# Changing a minibinder for a response regulator receiver protein

The starting design is a 64-residue minibinder with three helices, and modelling cannot settle how it sits on its target, a response regulator receiver protein. All structures and binding effects here are computed, not measured.

Target: MRLLIVEDDEEKASRLSEFMVATYGPESTVTARSLQTGLRAALEESFDLLLLDMTMTNFDRTVKEDGGRPHHFAGREILRQLQRENIHLPTIVVTQFGRFGEEAETMTLTELETELVSKYPDYLGTVHYRANADNWKLQLETLIADRFPRR

Starting design: HRPTEAELMFRFLEAYFQDFDRQEDAAKASPDGPAAVQRVLDLFLSEDFFNRQYREFLAVARAQ

Predicted structure:
């Protein structure tokens, strides 16, 4: 298994990587911490699974005088480019709830998930990550087992 | 009538990546295809270029 993780939060990326290494022993793991580096990796290298955070906003924070909120659609561009290039990469979206935007993020994520299901055959589903819990591990294992059944 | 911050980011991303698509396609068709594609990737997947383009987009959008 060749794994790509696209996530701008260092702690979340490390926890995802450590879990995947311990559970599946991937042949390789590449972590990209921005939309741009994630997209370059997905276009230029070969992978079997993508773990994708849709809310990457580091670039928005560096110009924050004019911006402020995470953009829920940044990760969607990676999926669009993969489809445009006819690259079939199974993808699990890993998202994290925020304090002030949890309800708004849920509505936005529901709309986004509806689009992902309808437009991207390689979209496997969404895992809801919480730093102080392990529930995301079971959710992730469930989606991986459905797509990559053993034996 | 006044676009939100999220609407401005969405409009920018659409325009930015449409231009990326166009330039990548032109590069693929060029005699120096692989090297030309690499130059387009290096430009459009640069965070510095992305941020400059976003700042210019916002400046225009807010000057209306």
């Amino acid at each position: 298994m060749r794994l790509l993780i696209v996530e701008d939060d260092e702690e979340k990326a490390s926890r995802l990587s450590e879990f995947m290494v311990a559970t599946y022993g991937p042949e390789s793991t590449v972590t990209a911490r921005s939309l741009q580096t994630g997209l370059r990796a997905a276009l230029e290298e070969s992978f079997d699974l993508l773990l994708l955070d849709m809310t990457m906003t580091n670039f928005d924070r560096t110009v924050k005088e004019d911006g402020g909120r995470p953009h829920h659609f940044a990760g969607r561009e990676i999926l669009r480019q993969l489809q445009r290039e006819n690259i079939h990469l199974p993808t699990i979206v890993v998202t994290q709830f925020g304090r002030f935007g949890e309800e708004a993020e849920t509505m936005t994520l529901t709309e986004l998930e509806t689009e992902l299901v309808s437009k991207y055959p390689d979209y496997l589903g969404t895992v809801h990550y919480r730093a102080n819990a392990d529930n995301w591990k079971l959710q992730l294992e469930t989606l991986i087992a459905d797509r990559f059944p053993r034996r | 009538h006044r676009p939100t911050e999220a609407e401005l980011m969405f409009r920018f991303l659409e325009a930015y990546f449409q231009d990326f698509d166009r330039q990548e396609d032109a590069a693929k068709a060029s005699p120096d295809g692989p090297a030309a594609v690499q130059r387009v990737l290096d430009l459009f997947l640069s965070e510095d270029f992305f941020n400059r383009q976003y700042r210019e987009f916002l400046a225009v959008a807010r000057a209306q």

Each step changes binder residues in the running best, initially the starting design.

## Asp21→Leu + Gln38→Leu

Q: Neither old residue has reliable contacts. Does Asp21→Leu + Gln38→Leu, in helices 1 and 2, improve or worsen predicted binding?

A: It worsens it. The binder's placement remains uncertain, so contacts cannot explain why.

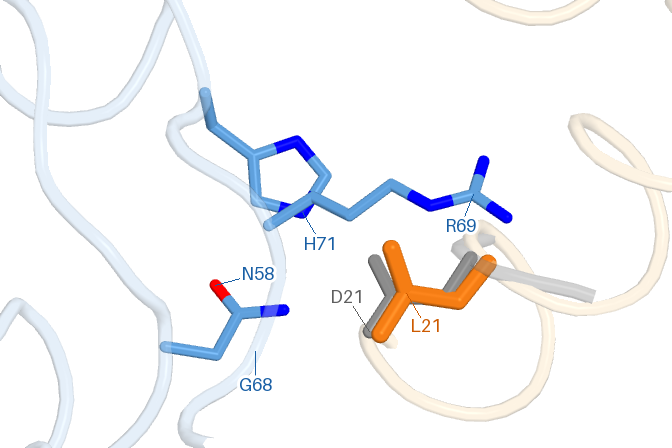
Asp21→Leu near target Asn58 and His71, with the old binder overlaid on the new pose (old side chain gray, new orange, target residues blue). Dashes in these pictures mark polar contacts in a single prediction; the discussion ignores those that don't recur across predictions.

## Leu41→Arg + Arg55→Leu

Q: With contacts still uncertain, if I introduce Leu41→Arg + Arg55→Leu in helices 2 and 3, does predicted binding go down?

A: No, it goes up sharply, and this becomes the running best. The binder now has a defined placement, with Arg41 against target Leu43 and forming a salt bridge to Glu85. Leu55 makes no lasting contact, so Arg41 seems the likelier contributor, though the changes come together.

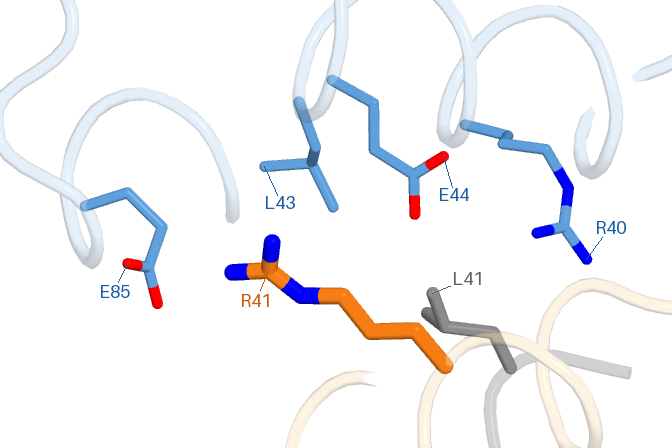
Leu41→Arg beside target Leu43 and Glu85.

## Lys28→Glu

Q: Lys28 in helix 1 pairs with target Glu85, near the like-charged Arg84. Does predicted binding rise after Lys28→Glu?

A: No, it falls steeply. Glu28 finds no stable partner, and binder Arg41 and Phe50 lose packing contacts. Reversing the charge probably turns attraction to target Glu85 into repulsion.

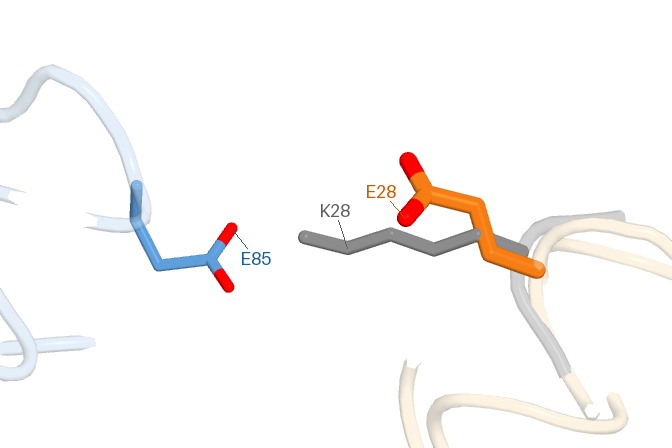
Lys28→Glu beside target Glu85.

## Glu5→Asn + Lys28→Asn

Q: In helix 1, Glu5 lies near the like-charged target Asp66, and Lys28 pairs with target Glu85. Does Glu5→Asn + Lys28→Asn improve or worsen modelled binding?

A: It worsens it greatly, leaving no reliable placement. Losing the Lys28 salt bridge would fit the previous step, but neither change is isolated.

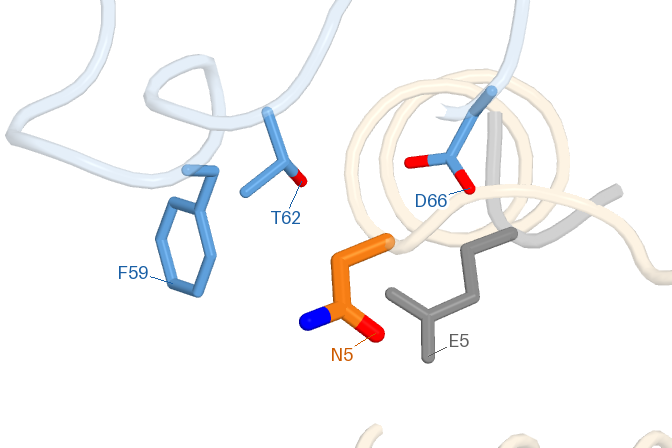
Glu5→Asn near target Phe59, Thr62 and Asp66.

## Leu13→Ala + Glu14→Val

Q: Neither of these helix 1 residues touches the target consistently. If I introduce Leu13→Ala + Glu14→Val, does predicted binding go down?

A: No, it goes up, and both changes are kept. Ala13 rests against target Phe59 and Phe73. Binder Val14 and Phe17 also reach Phe73, and binder Thr4 hydrogen-bonds to target Asp66. Together, the compact nonpolar side chains probably let the helix settle onto the aromatic patch.

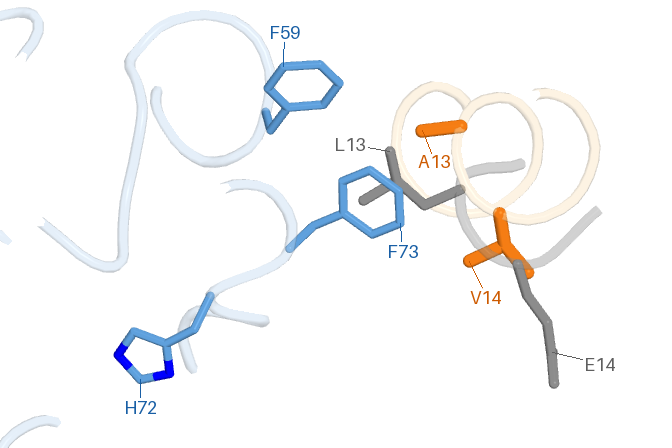
Leu13→Ala + Glu14→Val beside target Phe59, His72 and Phe73.

## Leu55→Arg

Q: Leu55 in helix 3 has no regular target partner. Does computed binding rise after Leu55→Arg?

A: No, it stays flat, and Leu55 remains. Arg55 also lacks a partner, and binder Thr4 loses its hydrogen bond. This points to Leu41→Arg as the source of that pair's earlier gain.

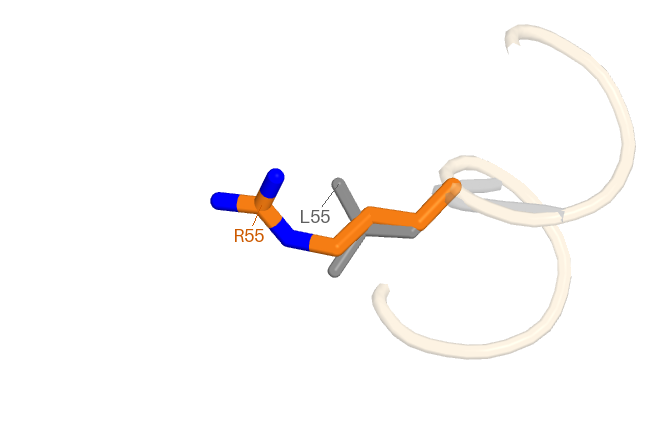
Leu55→Arg, with no target residue near enough to draw.

## Glu5→Asp + Phe17→Val

Q: In helix 1, Glu5 grazes target Thr62, while Phe17 nestles among target Leu35, Leu39, Phe73 and Glu77. Does Glu5→Asp + Phe17→Val improve or worsen predicted binding?

A: It worsens it severely, and the placement becomes uncertain. Valine probably cannot fill the ring's largely hydrophobic site, although Asp5 may contribute.

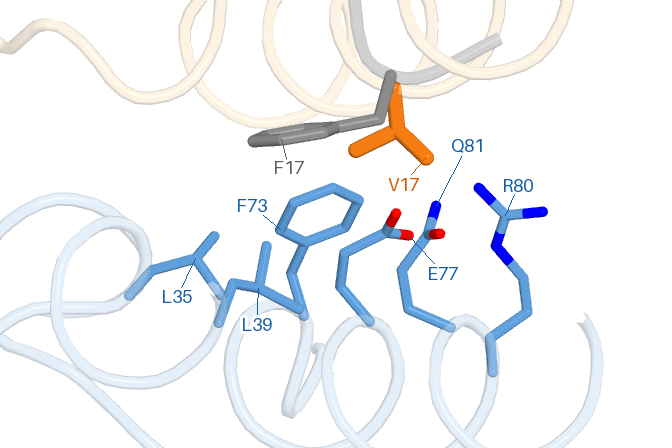
Phe17→Val overlaid on the earlier pose, among target Leu35, Leu39, Phe73 and Glu77.

## Gln38→Lys + Arg41→Trp

Q: In helix 2, Gln38 hydrogen-bonds to target Glu44, and Arg41 contacts target Leu43 and Glu85. If I introduce Gln38→Lys + Arg41→Trp, does predicted binding go down?

A: No, it holds steady, and neither change is kept. Lys38 forms a salt bridge with target Glu44, though near the positive Arg40. Trp41 lies against target Leu43 and Glu44, with a backbone hydrogen bond to Arg40. These gains may offset the lost Glu85 bridge and reduced contacts at binder Thr4 and Phe17.

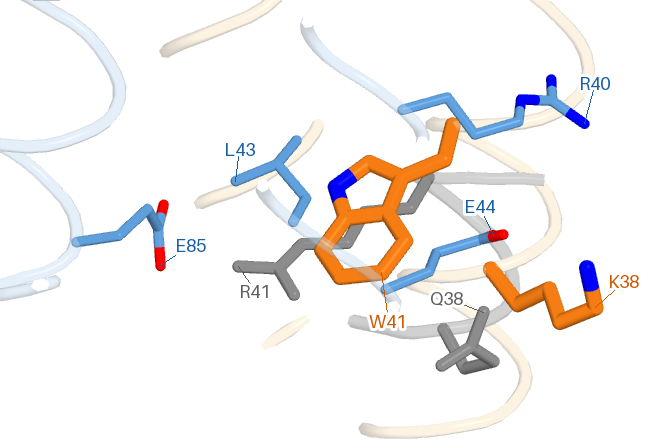
Gln38→Lys + Arg41→Trp beside target Arg40, Leu43, Glu44 and Glu85.

## Arg41→Ile

Q: Arg41 leans on target Leu43 and pairs with Glu85. Does modelled binding rise after Arg41→Ile alone?

A: No, it falls sharply, with no dependable placement. In this design, the salt bridge seems hard to spare without compensating contacts.

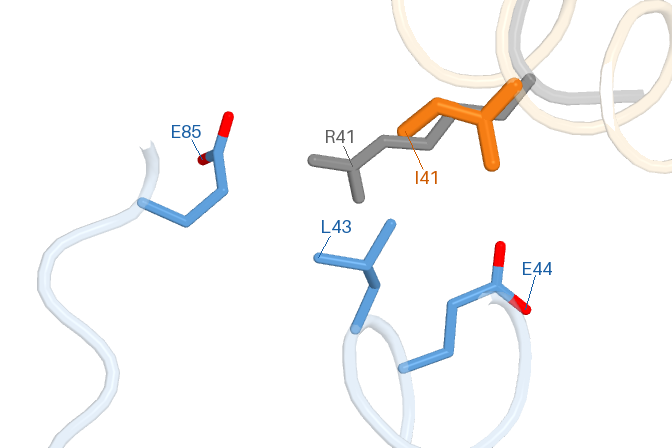
Arg41→Ile overlaid on the earlier pose, near target Leu43, Glu44 and Glu85.

## Asp21→Gln + Asp42→Gly

Q: Asp21 forms salt bridges with target Arg80 and Arg84 and hydrogen-bonds to Gln81, close to the negative Glu77. Asp42 in helix 2 pairs with target Arg40. Does Asp21→Gln + Asp42→Gly improve or worsen predicted binding?

A: It worsens it greatly, and the binder has no clear position. Removing two charges that face arginines is the likely cause, and glycine may also loosen the helix.

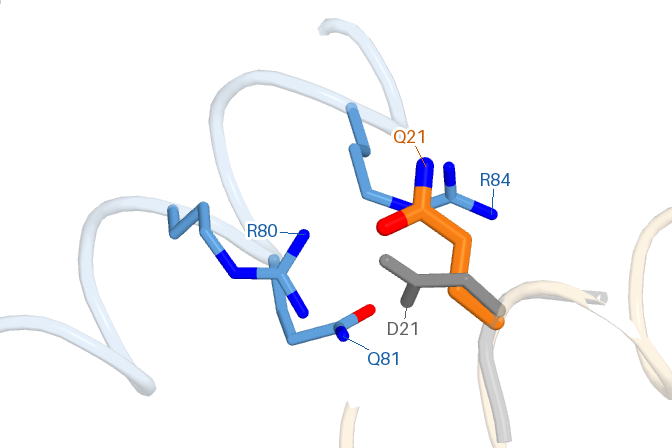
Asp21→Gln overlaid on the earlier pose, beside target Arg80, Gln81 and Arg84.

## Glu24→Val

Q: Glu24 in helix 1 pairs with target Arg84 and sits near the negative Glu85. If I introduce Glu24→Val, does computed binding go down?

A: No, it goes up, giving a new running best. Val24 only brushes those two residues, and binder Arg41 leaves target Leu43. Relief of repulsion may outweigh the lost contacts, since the acid beside target Glu85 is gone and binder Lys28 no longer crowds target Arg84.

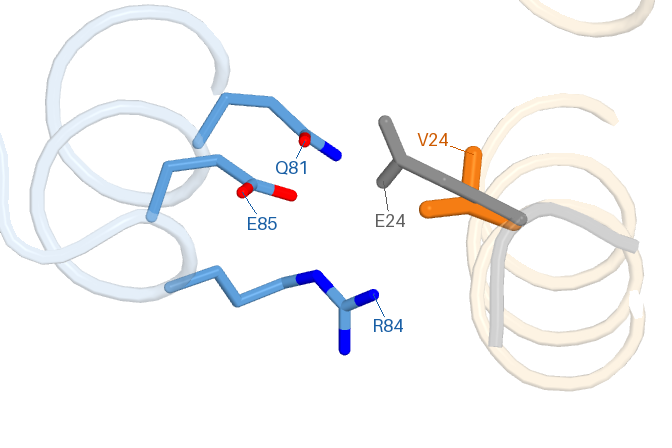
Glu24→Val beside target Gln81, Arg84 and Glu85.

## Phe10→Tyr + Arg41→Ile

Q: Phe10 in helix 1 rests on target His71 and Phe73, and Arg41 pairs with target Glu85. Does predicted binding rise after Phe10→Tyr + Arg41→Ile?

A: No, it stays flat, so the running best stands. Tyr10 keeps both contacts, and Ile41 meets target Arg40, which gains a backbone hydrogen bond with binder Asp42. Binder Phe17 loses target Leu39. Isoleucine is tolerated this time, perhaps because Val24 reduces the need for a positive charge near target Glu85.

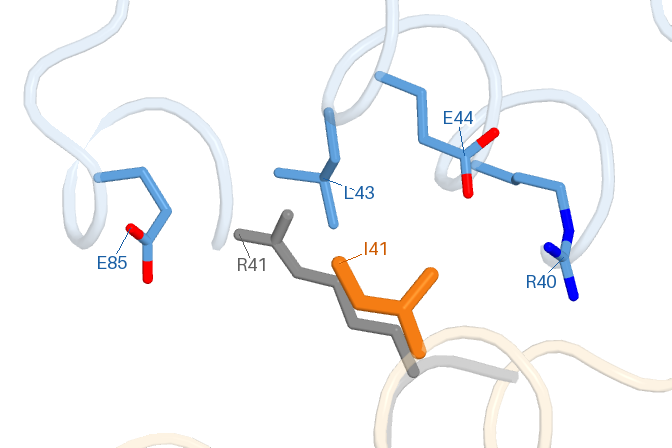
Arg41→Ile beside target Arg40, Leu43, Glu44 and Glu85.

## Glu5→Leu + Phe50→Tyr

Q: Glu5 now has no persistent contact, and Phe50 in helix 3 touches target Phe59. Does Glu5→Leu + Phe50→Tyr improve or worsen modelled binding?

A: It worsens it. Leu5 skims target Glu65, Asp66 and Gly68, and Tyr50 still meets target Phe59. The binder shifts, however, losing aromatic contacts at its Phe10 and Ala13. That may explain the drop, and either change could be responsible.

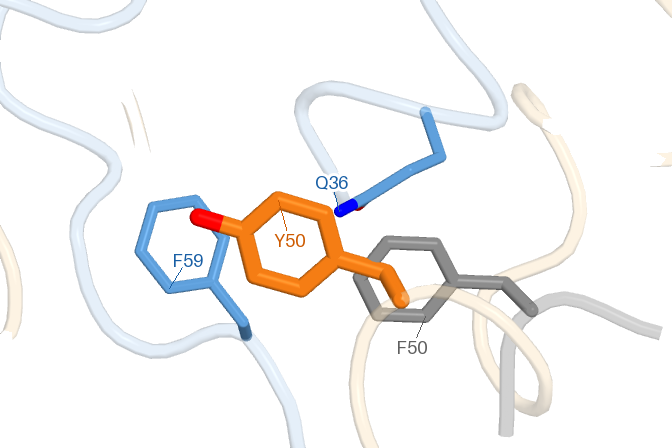
Phe50→Tyr beside target Gln36 and Phe59.

## Asp21→Trp + Val24→Gln

Q: Asp21 engages target Arg80, Gln81 and Arg84, while Val24 grazes target Arg84 and Glu85. If I introduce Asp21→Trp + Val24→Gln, does predicted binding go down?

A: Yes, it drops steeply, and no reliable placement remains. A bulky, uncharged ring probably suits the arginine pair poorly, though Gln24 may share the blame.

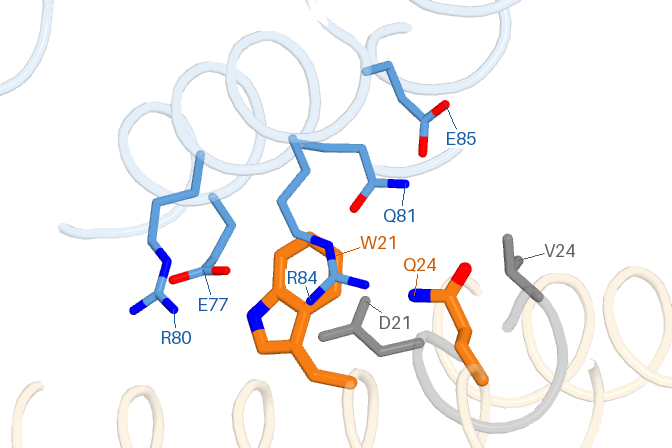
Asp21→Trp + Val24→Gln near target Arg80, Gln81, Arg84 and Glu85.

## Met9→Tyr

Q: Met9 in helix 1 lies against target Phe59. Does computed binding rise after Met9→Tyr?

A: No, it stays flat, and Met9 remains. Tyr9 reaches target Asn58, Phe59 and Arg61, and binder Ala6 and Asp21 gain contacts too. The extra contacts bring no evident benefit.

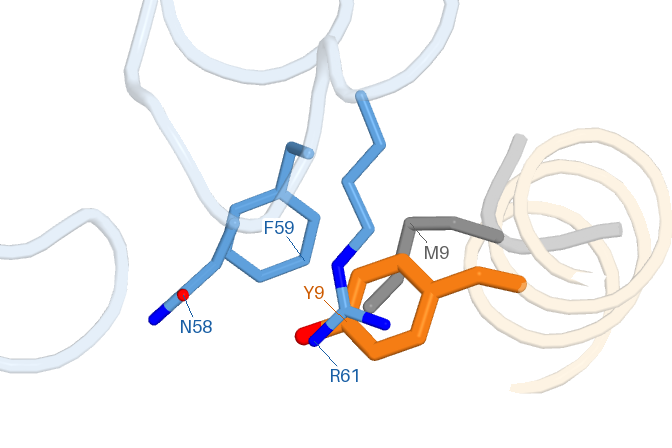
Met9→Tyr beside target Asn58, Phe59 and Arg61.

## Phe10→Tyr + Phe44→Tyr

Q: Phe10 touches target His71 and Phe73, while Phe44 in helix 2 has no consistent target contact. Does Phe10→Tyr + Phe44→Tyr improve or worsen predicted binding?

A: Neither; it looks neutral and is not carried forward. Contacts are unchanged, suggesting that the added hydroxyls fit but contribute little.

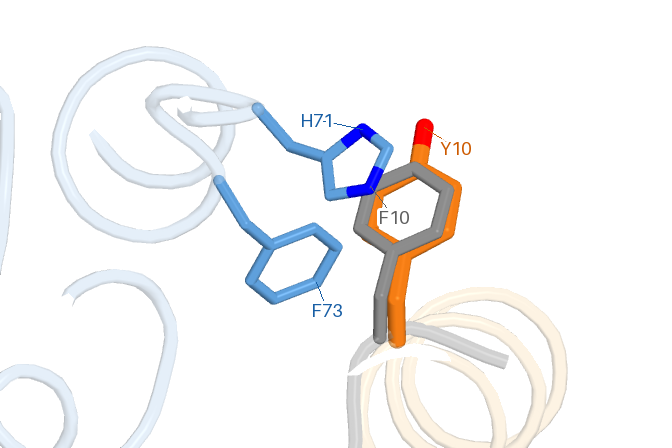
Phe10→Tyr beside target His71 and Phe73.

## Thr4→Ser

Q: Thr4, in a loop, lightly touches target Asp66. If I introduce Thr4→Ser, does modelled binding go down?

A: No, it holds steady, and Thr4 stays. Ser4 makes no lasting contact, so that light touch probably matters little.

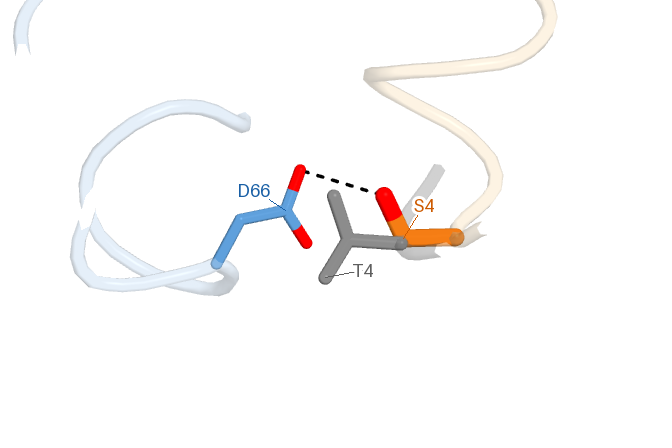
Thr4→Ser near target Asp66.

## Phe10→Tyr + Ala13→Gln

Q: Phe10 rests on target His71 and Phe73, and Ala13 on target Phe59 and Phe73. Does predicted binding rise after Phe10→Tyr + Ala13→Gln?

A: No, it falls. Gln13 hydrogen-bonds to target Asn58 and His71, but the binder shifts, and its positions 10, 13, 14 and 17 all lose target Phe73. Since Tyr10 is tolerated in other steps, the longer, polar Gln13 is the likelier cause.

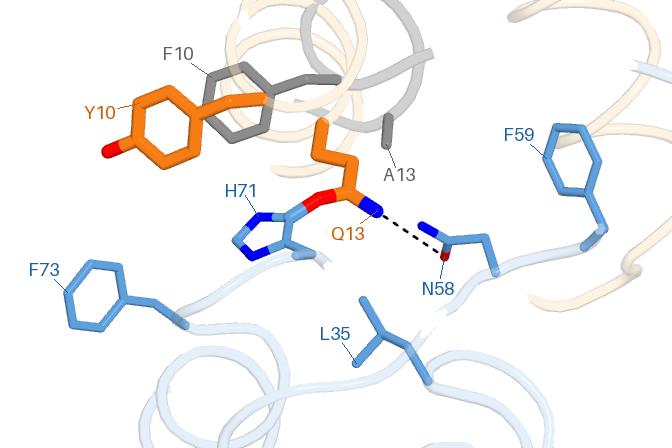
Phe10→Tyr + Ala13→Gln near target Asn58, Phe59, His71 and Phe73.

## The overall best and what the target wants

The best design carries Leu13→Ala + Glu14→Val + Glu24→Val + Leu41→Arg + Arg55→Leu. It has a confidently modelled interface and is predicted to bind far better than the start.

Final design: HRPTEAELMFRFAVAYFQDFDRQVDAAKASPDGPAAVQRVRDLFLSEDFFNRQYLEFLAVARAQ

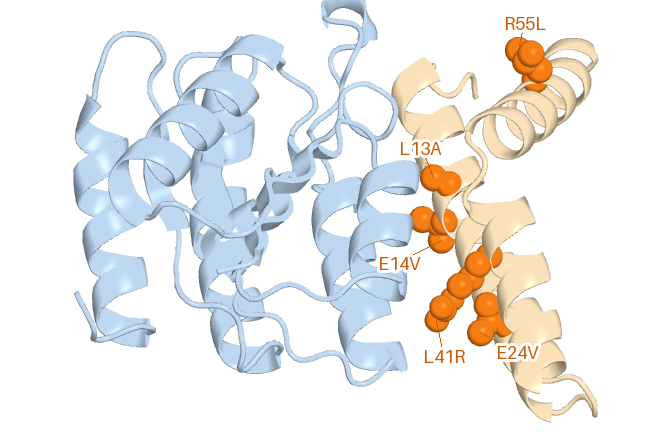
The whole final complex, with the target pale blue, the binder pale orange and side chains that differ from the start as orange spheres.

The predictions favor a nonpolar face on binder helix 1 over target Phe59, Phe73, Leu35 and Leu39. That means an aromatic ring at 10, small Ala13, compact Val14 and large Phe17, flanked by binder Met9, Leu45 and Phe50.

They also favor matched charges: binder Asp21 facing target Arg80 and Arg84, Asp25 facing target Arg84, and Lys28 and Arg41 facing target Glu85, with uncharged valine at 24. Position 41 accepts a hydrophobic residue only in some settings, while 4, 9, 44 and 55 tolerate the substitutions tried.

The predictions argue against acids near target Glu85 and, on evidence from paired changes, against removing the charge at 21, shrinking Phe17 or putting a long polar side chain at 13. New hydrogen bonds appear a poor trade for losing the packing around target Phe73.